A lysine on one of the target's helices stood out at this site, offering both a positive charge and a long hydrocarbon stem for a binder to lean on. The target was a CheY-subfamily two-component response regulator from Bacteria division CPR2, and the binder was a 70-residue helical miniprotein. None of the binders was made or tested, and all structures and binding effects were computed.

Target: MKKVLIVEDNELLRTALGKGLLGLGFDVEAATNGQEGLEAAKKAGGDLSIILCDVMMPVMDGFQMLREIKQDPVLRRIPFVFLTAIGDLDRMEKGRELGVADFLIKDNVDLDKLTEVINKYA

Starting binder: SFREDIKEVVRLVDEVTDNGGSAEEYRELIDAVEEIMEKNKDMSPEQRRQFKLLKEFLQQEIEKLERQSQ

Computed backbone of the complex, before any changes:
Amino acid sequence: MKKVLIVEDNELLRTALGKGLLGLGFDVEAATNGQEGLEAAKKAGGDLSIILCDVMMPVMDGFQMLREIKQDPVLRRIPFVFLTAIGDLDRMEKGRELGVADFLIKDNVDLDKLTEVINKYA
Amino acid sequence: SFREDIKEVVRLVDEVTDNGGSAEEYRELIDAVEEIMEKNKDMSPEQRRQFKLLKEFLQQEIEKLERQSQ
């Protein structure tokens, strides 16, 4: 069973995606900001199959979380995918430089697209 | 308000799911989601998609429970 960490501050999106993936048979953990996400990732360690993380969040944003993940010898191996708003090329370039695996446009994300990405990288 | 309605329905979905919800509880949640959508027809396409995803999950849970009871 693949274990997915969703890090998203929007409660409707976080719940809809999390419950949707749960219904498809994934093991899902959710966090509301980068700090909670980082703490959850550290607890799960190598058991995480993939991290899906919003870029813009309070407390700790997605870039800060990505940097922390990449500095950890265990966690750096986990595929990290950004949920990003449409059309922000500067954020995509920075994410690639920091080692993000892929980007999803959160404005039109659905369960089929999420499943596709999870299966591709995890 | 719309924002408060979102917070409440999300809380209830988590609570029912975490406690092993009944088909009746999931139906009540679908009704609540539909009421929110009806009251807020001007919501963004993204929010509408998010509510639809949530309803799909709730419907799937009902179908699983009803299949088990047959």
């Amino acid at each position: 069973m693949k274990k997915v960490l969703i890090v998203e501050d929007n409660e409707l999106l976080r719940t809809a995606l999390g419950k949707g993936l749960l219904g498809l048979g994934f093991d899902v953990e959710a966090a509301t900001n980068g700090q909670e996400g980082l703490e959850a990732a550290k607890k799960a360690g190598g058991d995480l199959s993939i991290i899906l993380c919003d870029v813009m969040m309070p407390v700790m944003d997605g870039f800060q979380m990505l940097r922390e993940i990449k500095q950890d010898p265990v966690l750096r191996r986990i595929p990290f995918v950004f949920l990003t708003a449409i059309g922000d090329l500067d954020r995509m370039e920075k994410g690639r430089e920091l080692g993000v695996a892929d980007f999803l446009i959160k404005d039109n994300v659905d369960l089929d697209k999420l499943t596709e990405v999870i299966n591709k990288y995890a | 308000s719309f924002r408060e309605d979102i917070k409440e329905v999300v809380r209830l979905v988590d609570e029912v799911t975490d406690n092993g919800g009944s088909a009746e509880e999931y139906r009540e949640l679908i009704d609540a989601v539909e009421e929110i959508m009806e009251k807020n027809k001007d919501m963004s396409p993204e929010q509408r998609r998010q509510f639809k995803l949530l309803k799909e999950f709730l419907q799937q849970e009902i179908e699983k429970l009803e299949r088990q009871s047959q």

That lysine, K19, formed a salt bridge with the binder's D14 and lay against its V13, T17 and F57. The binder's first helix also met target E11, L12 and T15, while its third ran from the target loop at D107 and N108 past L111 to G23. Each variant was built on the best design so far, the baseline, and compared with it.

## Variant 1: positions 13 and 57

V13D with F57H gave a large predicted loss. Binder V13 had rested against target K19, and F57 against K19 and G23. The variant could not be placed reliably. Although aspartate might seem a natural partner for lysine, these polar replacements may have removed useful cover from its stem.

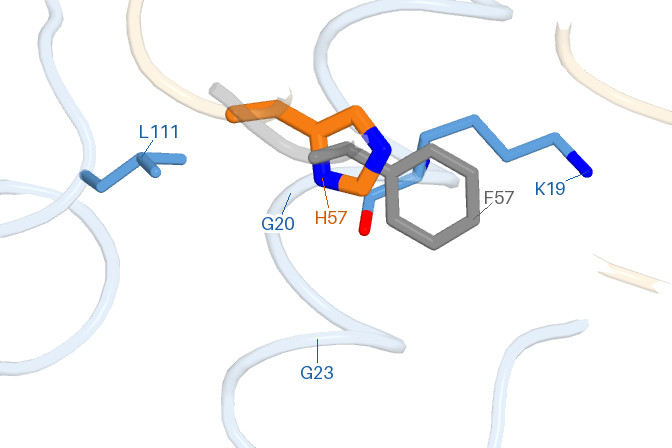
F57H near target K19, G20, G23 and L111, with the old side chain gray, the new one orange and target residues blue. The close-ups each come from a single predicted structure, whose polar contacts are dashed; the text follows the consensus of the predictions, so the two can differ.

## Variant 2: positions 10 and 51

V10I and F51L left predicted binding about level, and neither was kept. Isoleucine retained the valine's contacts with target L12 and T15 and also reached E11. Leucine met L12 as phenylalanine had. Both changes preserved hydrophobic character, which may explain the tolerance.

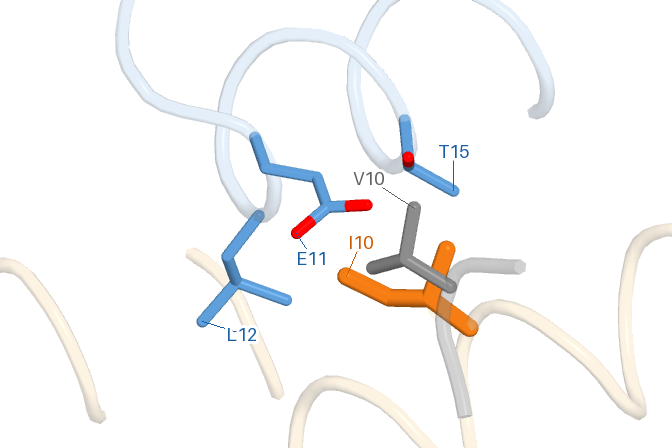
V10I beside target E11, L12 and T15.

## Variant 3: positions 50 and 54

A large predicted loss followed Q50F and L54F. Binder Q50 had sat against target L12 and L13, while L54 only grazed L12, T15, A16 and K19. No dependable binding geometry emerged, perhaps because there was too little room for both rings.

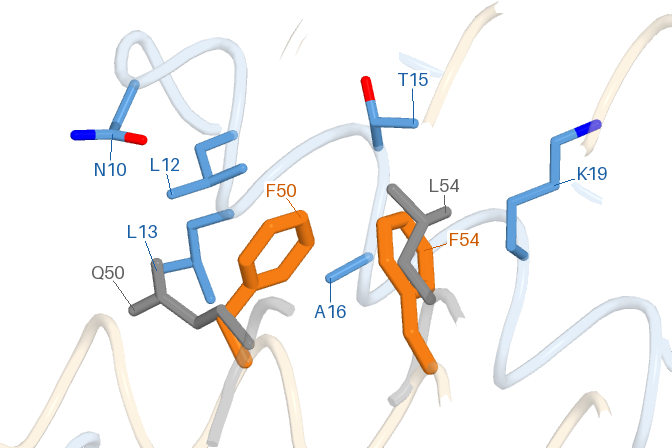
Q50F and L54F near target L12, L13, T15, A16 and K19.

## Variant 4: positions 49 and 57

Pairing R49K with F57Q produced a large predicted loss. Binder R49 had touched target N108, and the variant's placement was uncertain. Lysine kept the charge, so suspicion fell on removing the F57 ring from K19 and G23, though neither change was tried alone.

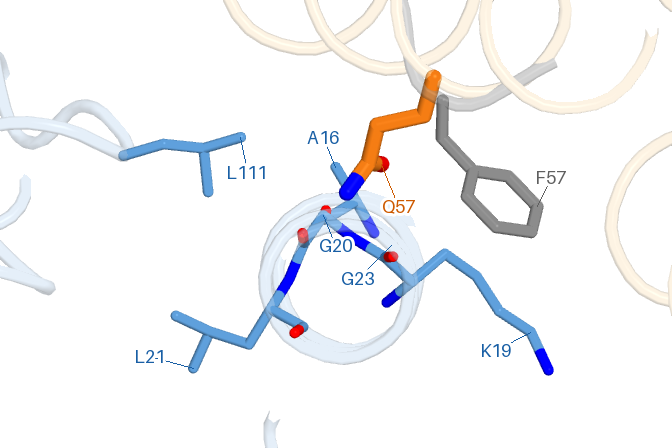
F57Q near target K19, G20 and G23, with the variant laid onto the earlier design's pose.

## Variant 5: positions 18 and 51

For D18Y with F51I, the predicted loss was large. Binder D18 had brushed target K19, whereas tyrosine found no consistent partner. I51 still touched L12, and binder R49 gained a hydrogen bond to the D107 backbone. These contacts did not explain the drop.

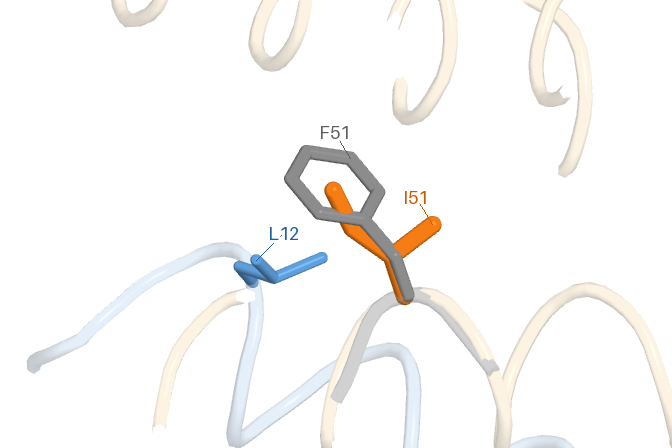
F51I beside target L12.

## Variant 6: positions 49 and 51

R49Q and F51D brought a large predicted loss, with no trustworthy model of the complex. The old side chains had met target N108 and L12, respectively. Burying a carboxylate against leucine is costly, making D51 a plausible cause.

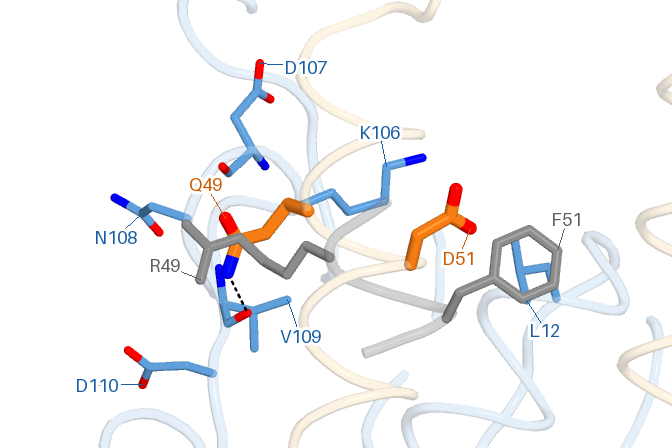
R49Q and F51D near target L12 and the K106–D110 loop.

## Variant 7: positions 13 and 17

Changing V13W and T17H together led to a large predicted loss. Both original residues had nestled against target K19, and the variant had no convincing placement. The bulkier rings may have crowded the lysine.

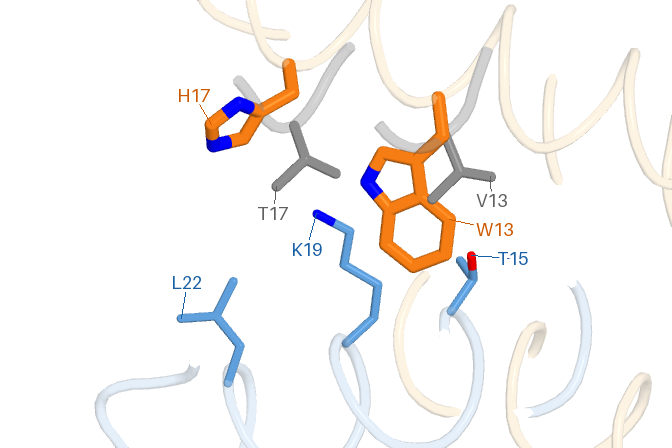
V13W and T17H near target T15, K19 and L22, with the variant laid onto the earlier design's pose.

## Variant 8: positions 46 and 51

E46V with F51W yielded a predicted gain and became the baseline. Binder E46 had held a negative charge close to target D107, and valine kept the contact without that likely repulsion. Tryptophan offered L12 a broader hydrophobic face. Binder R49 also gained a hydrogen bond to the V109 backbone, and L53 reached D110. Either change, or both, could have been responsible.

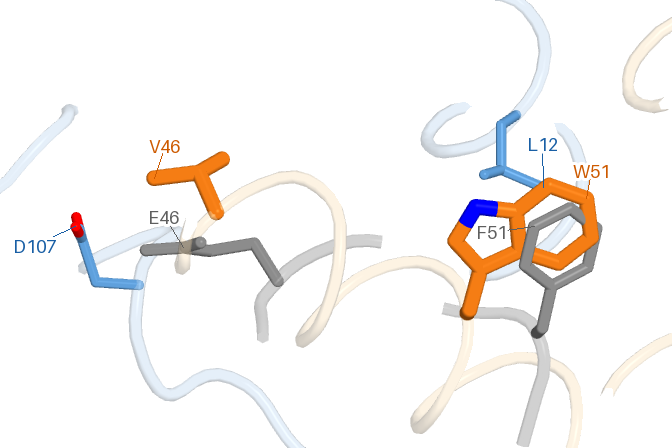
E46V and F51W with target D107 and L12.

## Variant 9: positions 10 and 60

The outcome of V10S and Q60T was a large predicted loss. Serine retained the valine's contacts with target E11 and T15 and added a hydrogen bond to T15. Binder Q60 had skimmed G23, L24 and L111, but threonine skimmed only L111. The new bond apparently could not make up for the shorter side chains.

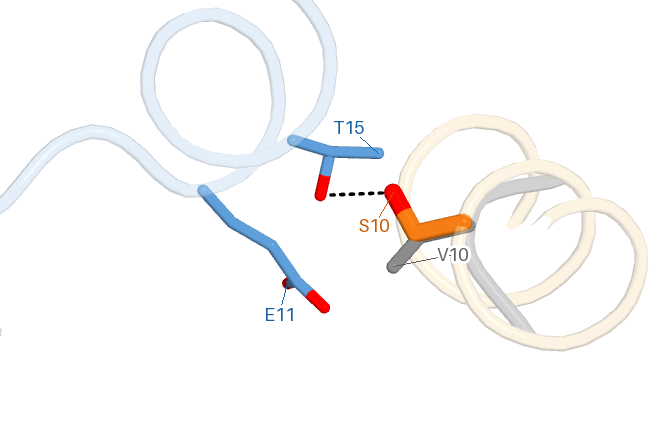
V10S beside target E11 and T15.

## Variant 10: positions 56 and 60

E56D plus Q60M came out as a predicted loss. Methionine settled more fully against target G23, L24 and L111. However, the shorter aspartate lost the hydrogen bond from binder E56 to the L111 backbone, and binder R49 lost its bond to V109. Those bonds may have been worth more than the added packing.

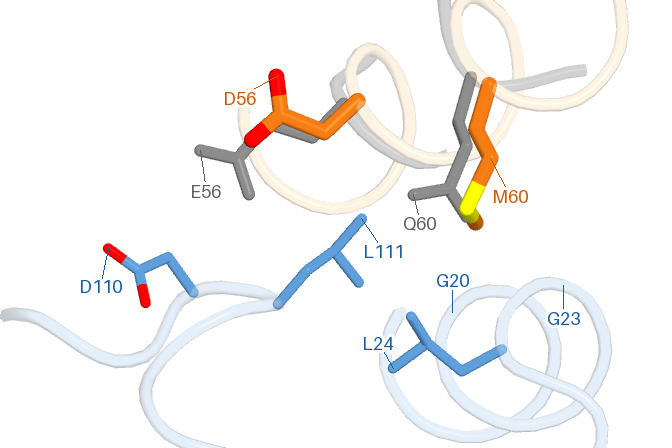
Q60M and E56D near target G23, L24, D110 and L111.

## Variant 11: positions 53 and 61

With L53A and E61S came a large predicted loss. Binder L53 had fitted among target A16, L17, D110 and L111, while E61 only brushed G23. Neither replacement held a lasting contact, and binder V13 and T17 slipped off K19. Alanine probably left a largely hydrophobic hollow unfilled.

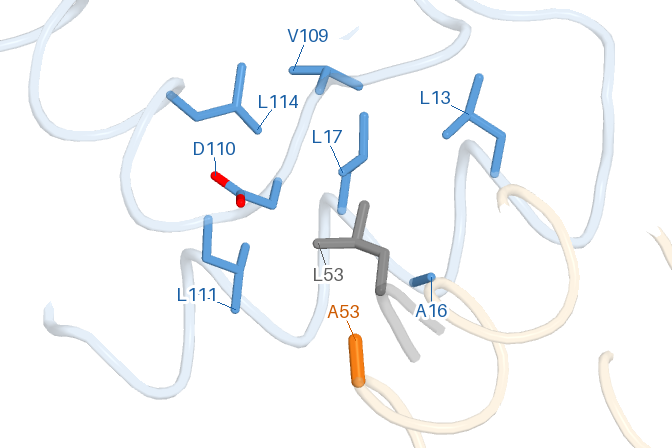
L53A among target A16, L17, D110, L111 and L114.

## Variant 12: positions 7 and 10

K7R and V10T made little predicted difference, so the baseline stood. Arginine, like lysine, only grazed target E11. Threonine kept the contact with T15 and hydrogen-bonded to E11. Its branched shape resembles valine's, which may have made it an even trade.

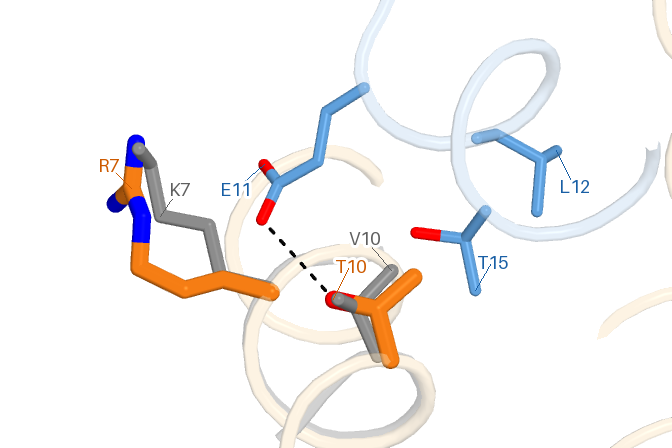
V10T and K7R near target E11, L12 and T15.

## Variant 13: positions 10 and 64

Combining V10I with K64Q resulted in a large predicted loss. Isoleucine still met target E11 and T15, and glutamine preserved the hydrogen bond to the G23 backbone. Elsewhere, binder E56 approached the like-charged D110, and T17 left K19. V10I had been tolerated in variant 2, hinting at K64Q, but the baseline and accompanying change were different then.

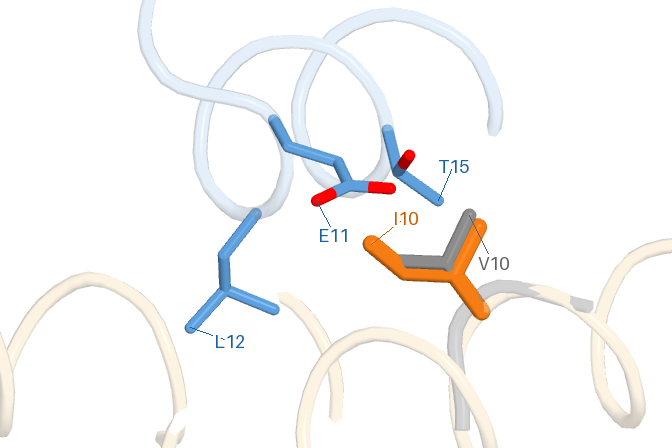
V10I with target E11, L12 and T15.

## Variant 14: positions 14 and 53

D14N and L53F caused a large predicted loss. Asparagine reduced the salt bridge with target K19 to a hydrogen bond. Phenylalanine kept the leucine's contacts and added V109 and L114, yet binder E56 lost its bond to the L111 backbone. The missing charge, an oversized ring, or both may have outweighed the wider contact.

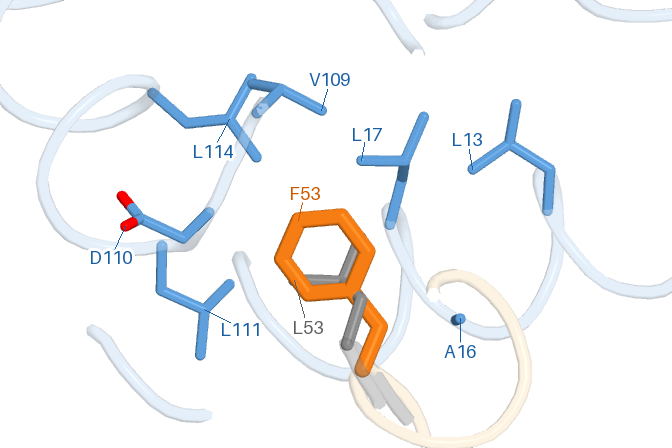
L53F among target A16, L17, V109, L111 and L114.

## Variant 15: positions 53 and 57

A large loss was predicted for L53H with F57W, and the binder's position became uncertain. Histidine put a polar ring where leucine had met target A16, L17 and L111. Tryptophan enlarged the ring that had lain over K19, G20 and G23. Either could have spoiled a close fit.

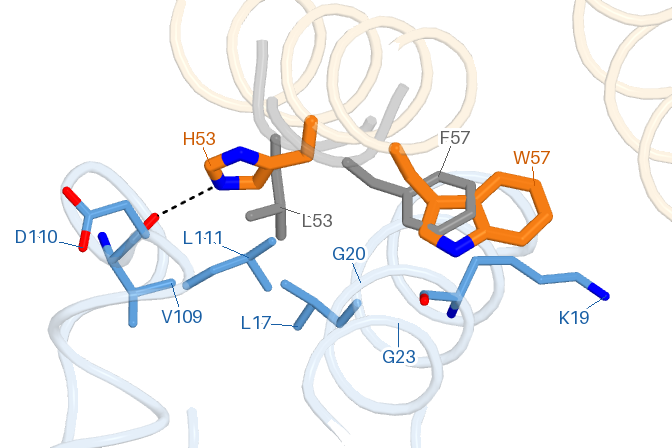
L53H and F57W near target L17, K19, G20, G23 and L111.

## Variant 16: positions 49 and 50

R49Q with Q50S delivered a predicted gain, and both were kept. Glutamine preserved the arginine's contacts with target D107, N108 and V109, including the backbone hydrogen bond. Serine still touched L12 and L13. Binder K7 formed a salt bridge with E11, and V46 reached K106, so the smaller side chains may have allowed closer seating. The result also pointed toward F51D as the problem in variant 6.

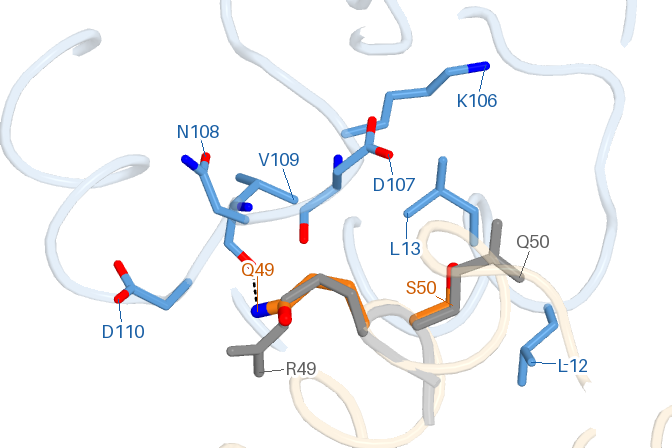
R49Q and Q50S near target L12, L13 and the K106–D110 loop.

## What the target wanted

Variant 16 was the best design overall. Carrying E46V, R49Q, Q50S and F51W, it showed a large predicted gain over the start and a confidently modelled interface.

Final binder: SFREDIKEVVRLVDEVTDNGGSAEEYRELIDAVEEIMEKNKDMSPVQRQSWKLLKEFLQQEIEKLERQSQ

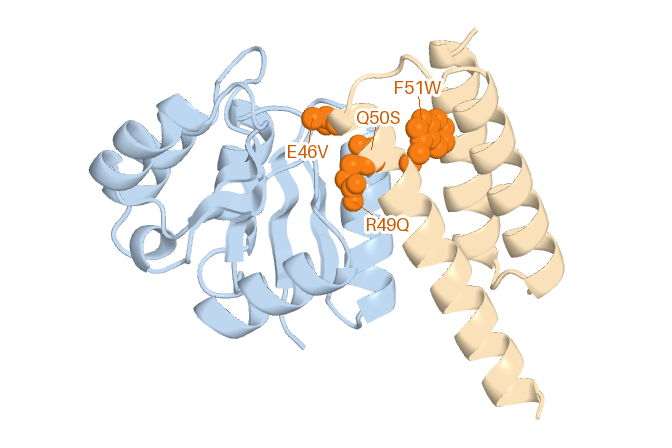
The final complex, with the target pale blue, the binder pale orange and side chains that differ from the start as orange spheres.

Because changes came in pairs, the lessons for single positions remained inferences. The predictions favored a hydrophobic center, with binder L53 among target A16, L17, L111 and L114, F57 over K19, G20 and G23, and W51 against L12. Around target K19, they favored compact side chains at binder positions 13 and 17 and an acid at 14. Binder position 10 tolerated the branched valine, isoleucine or threonine.

Along the target's K106–D110 loop, they favored an uncharged residue at binder position 46 and glutamine at 49, with a small side chain nearby at 50. Binder Q49, E56 and K64 supplied hydrogen bonds to the backbone of target V109, L111 and G23, respectively.

The predictions argued against acids facing target D107 or L12, bulky rings at binder positions 13 and 17 or 50 and 54, shortening E56, and replacing L53 or F57.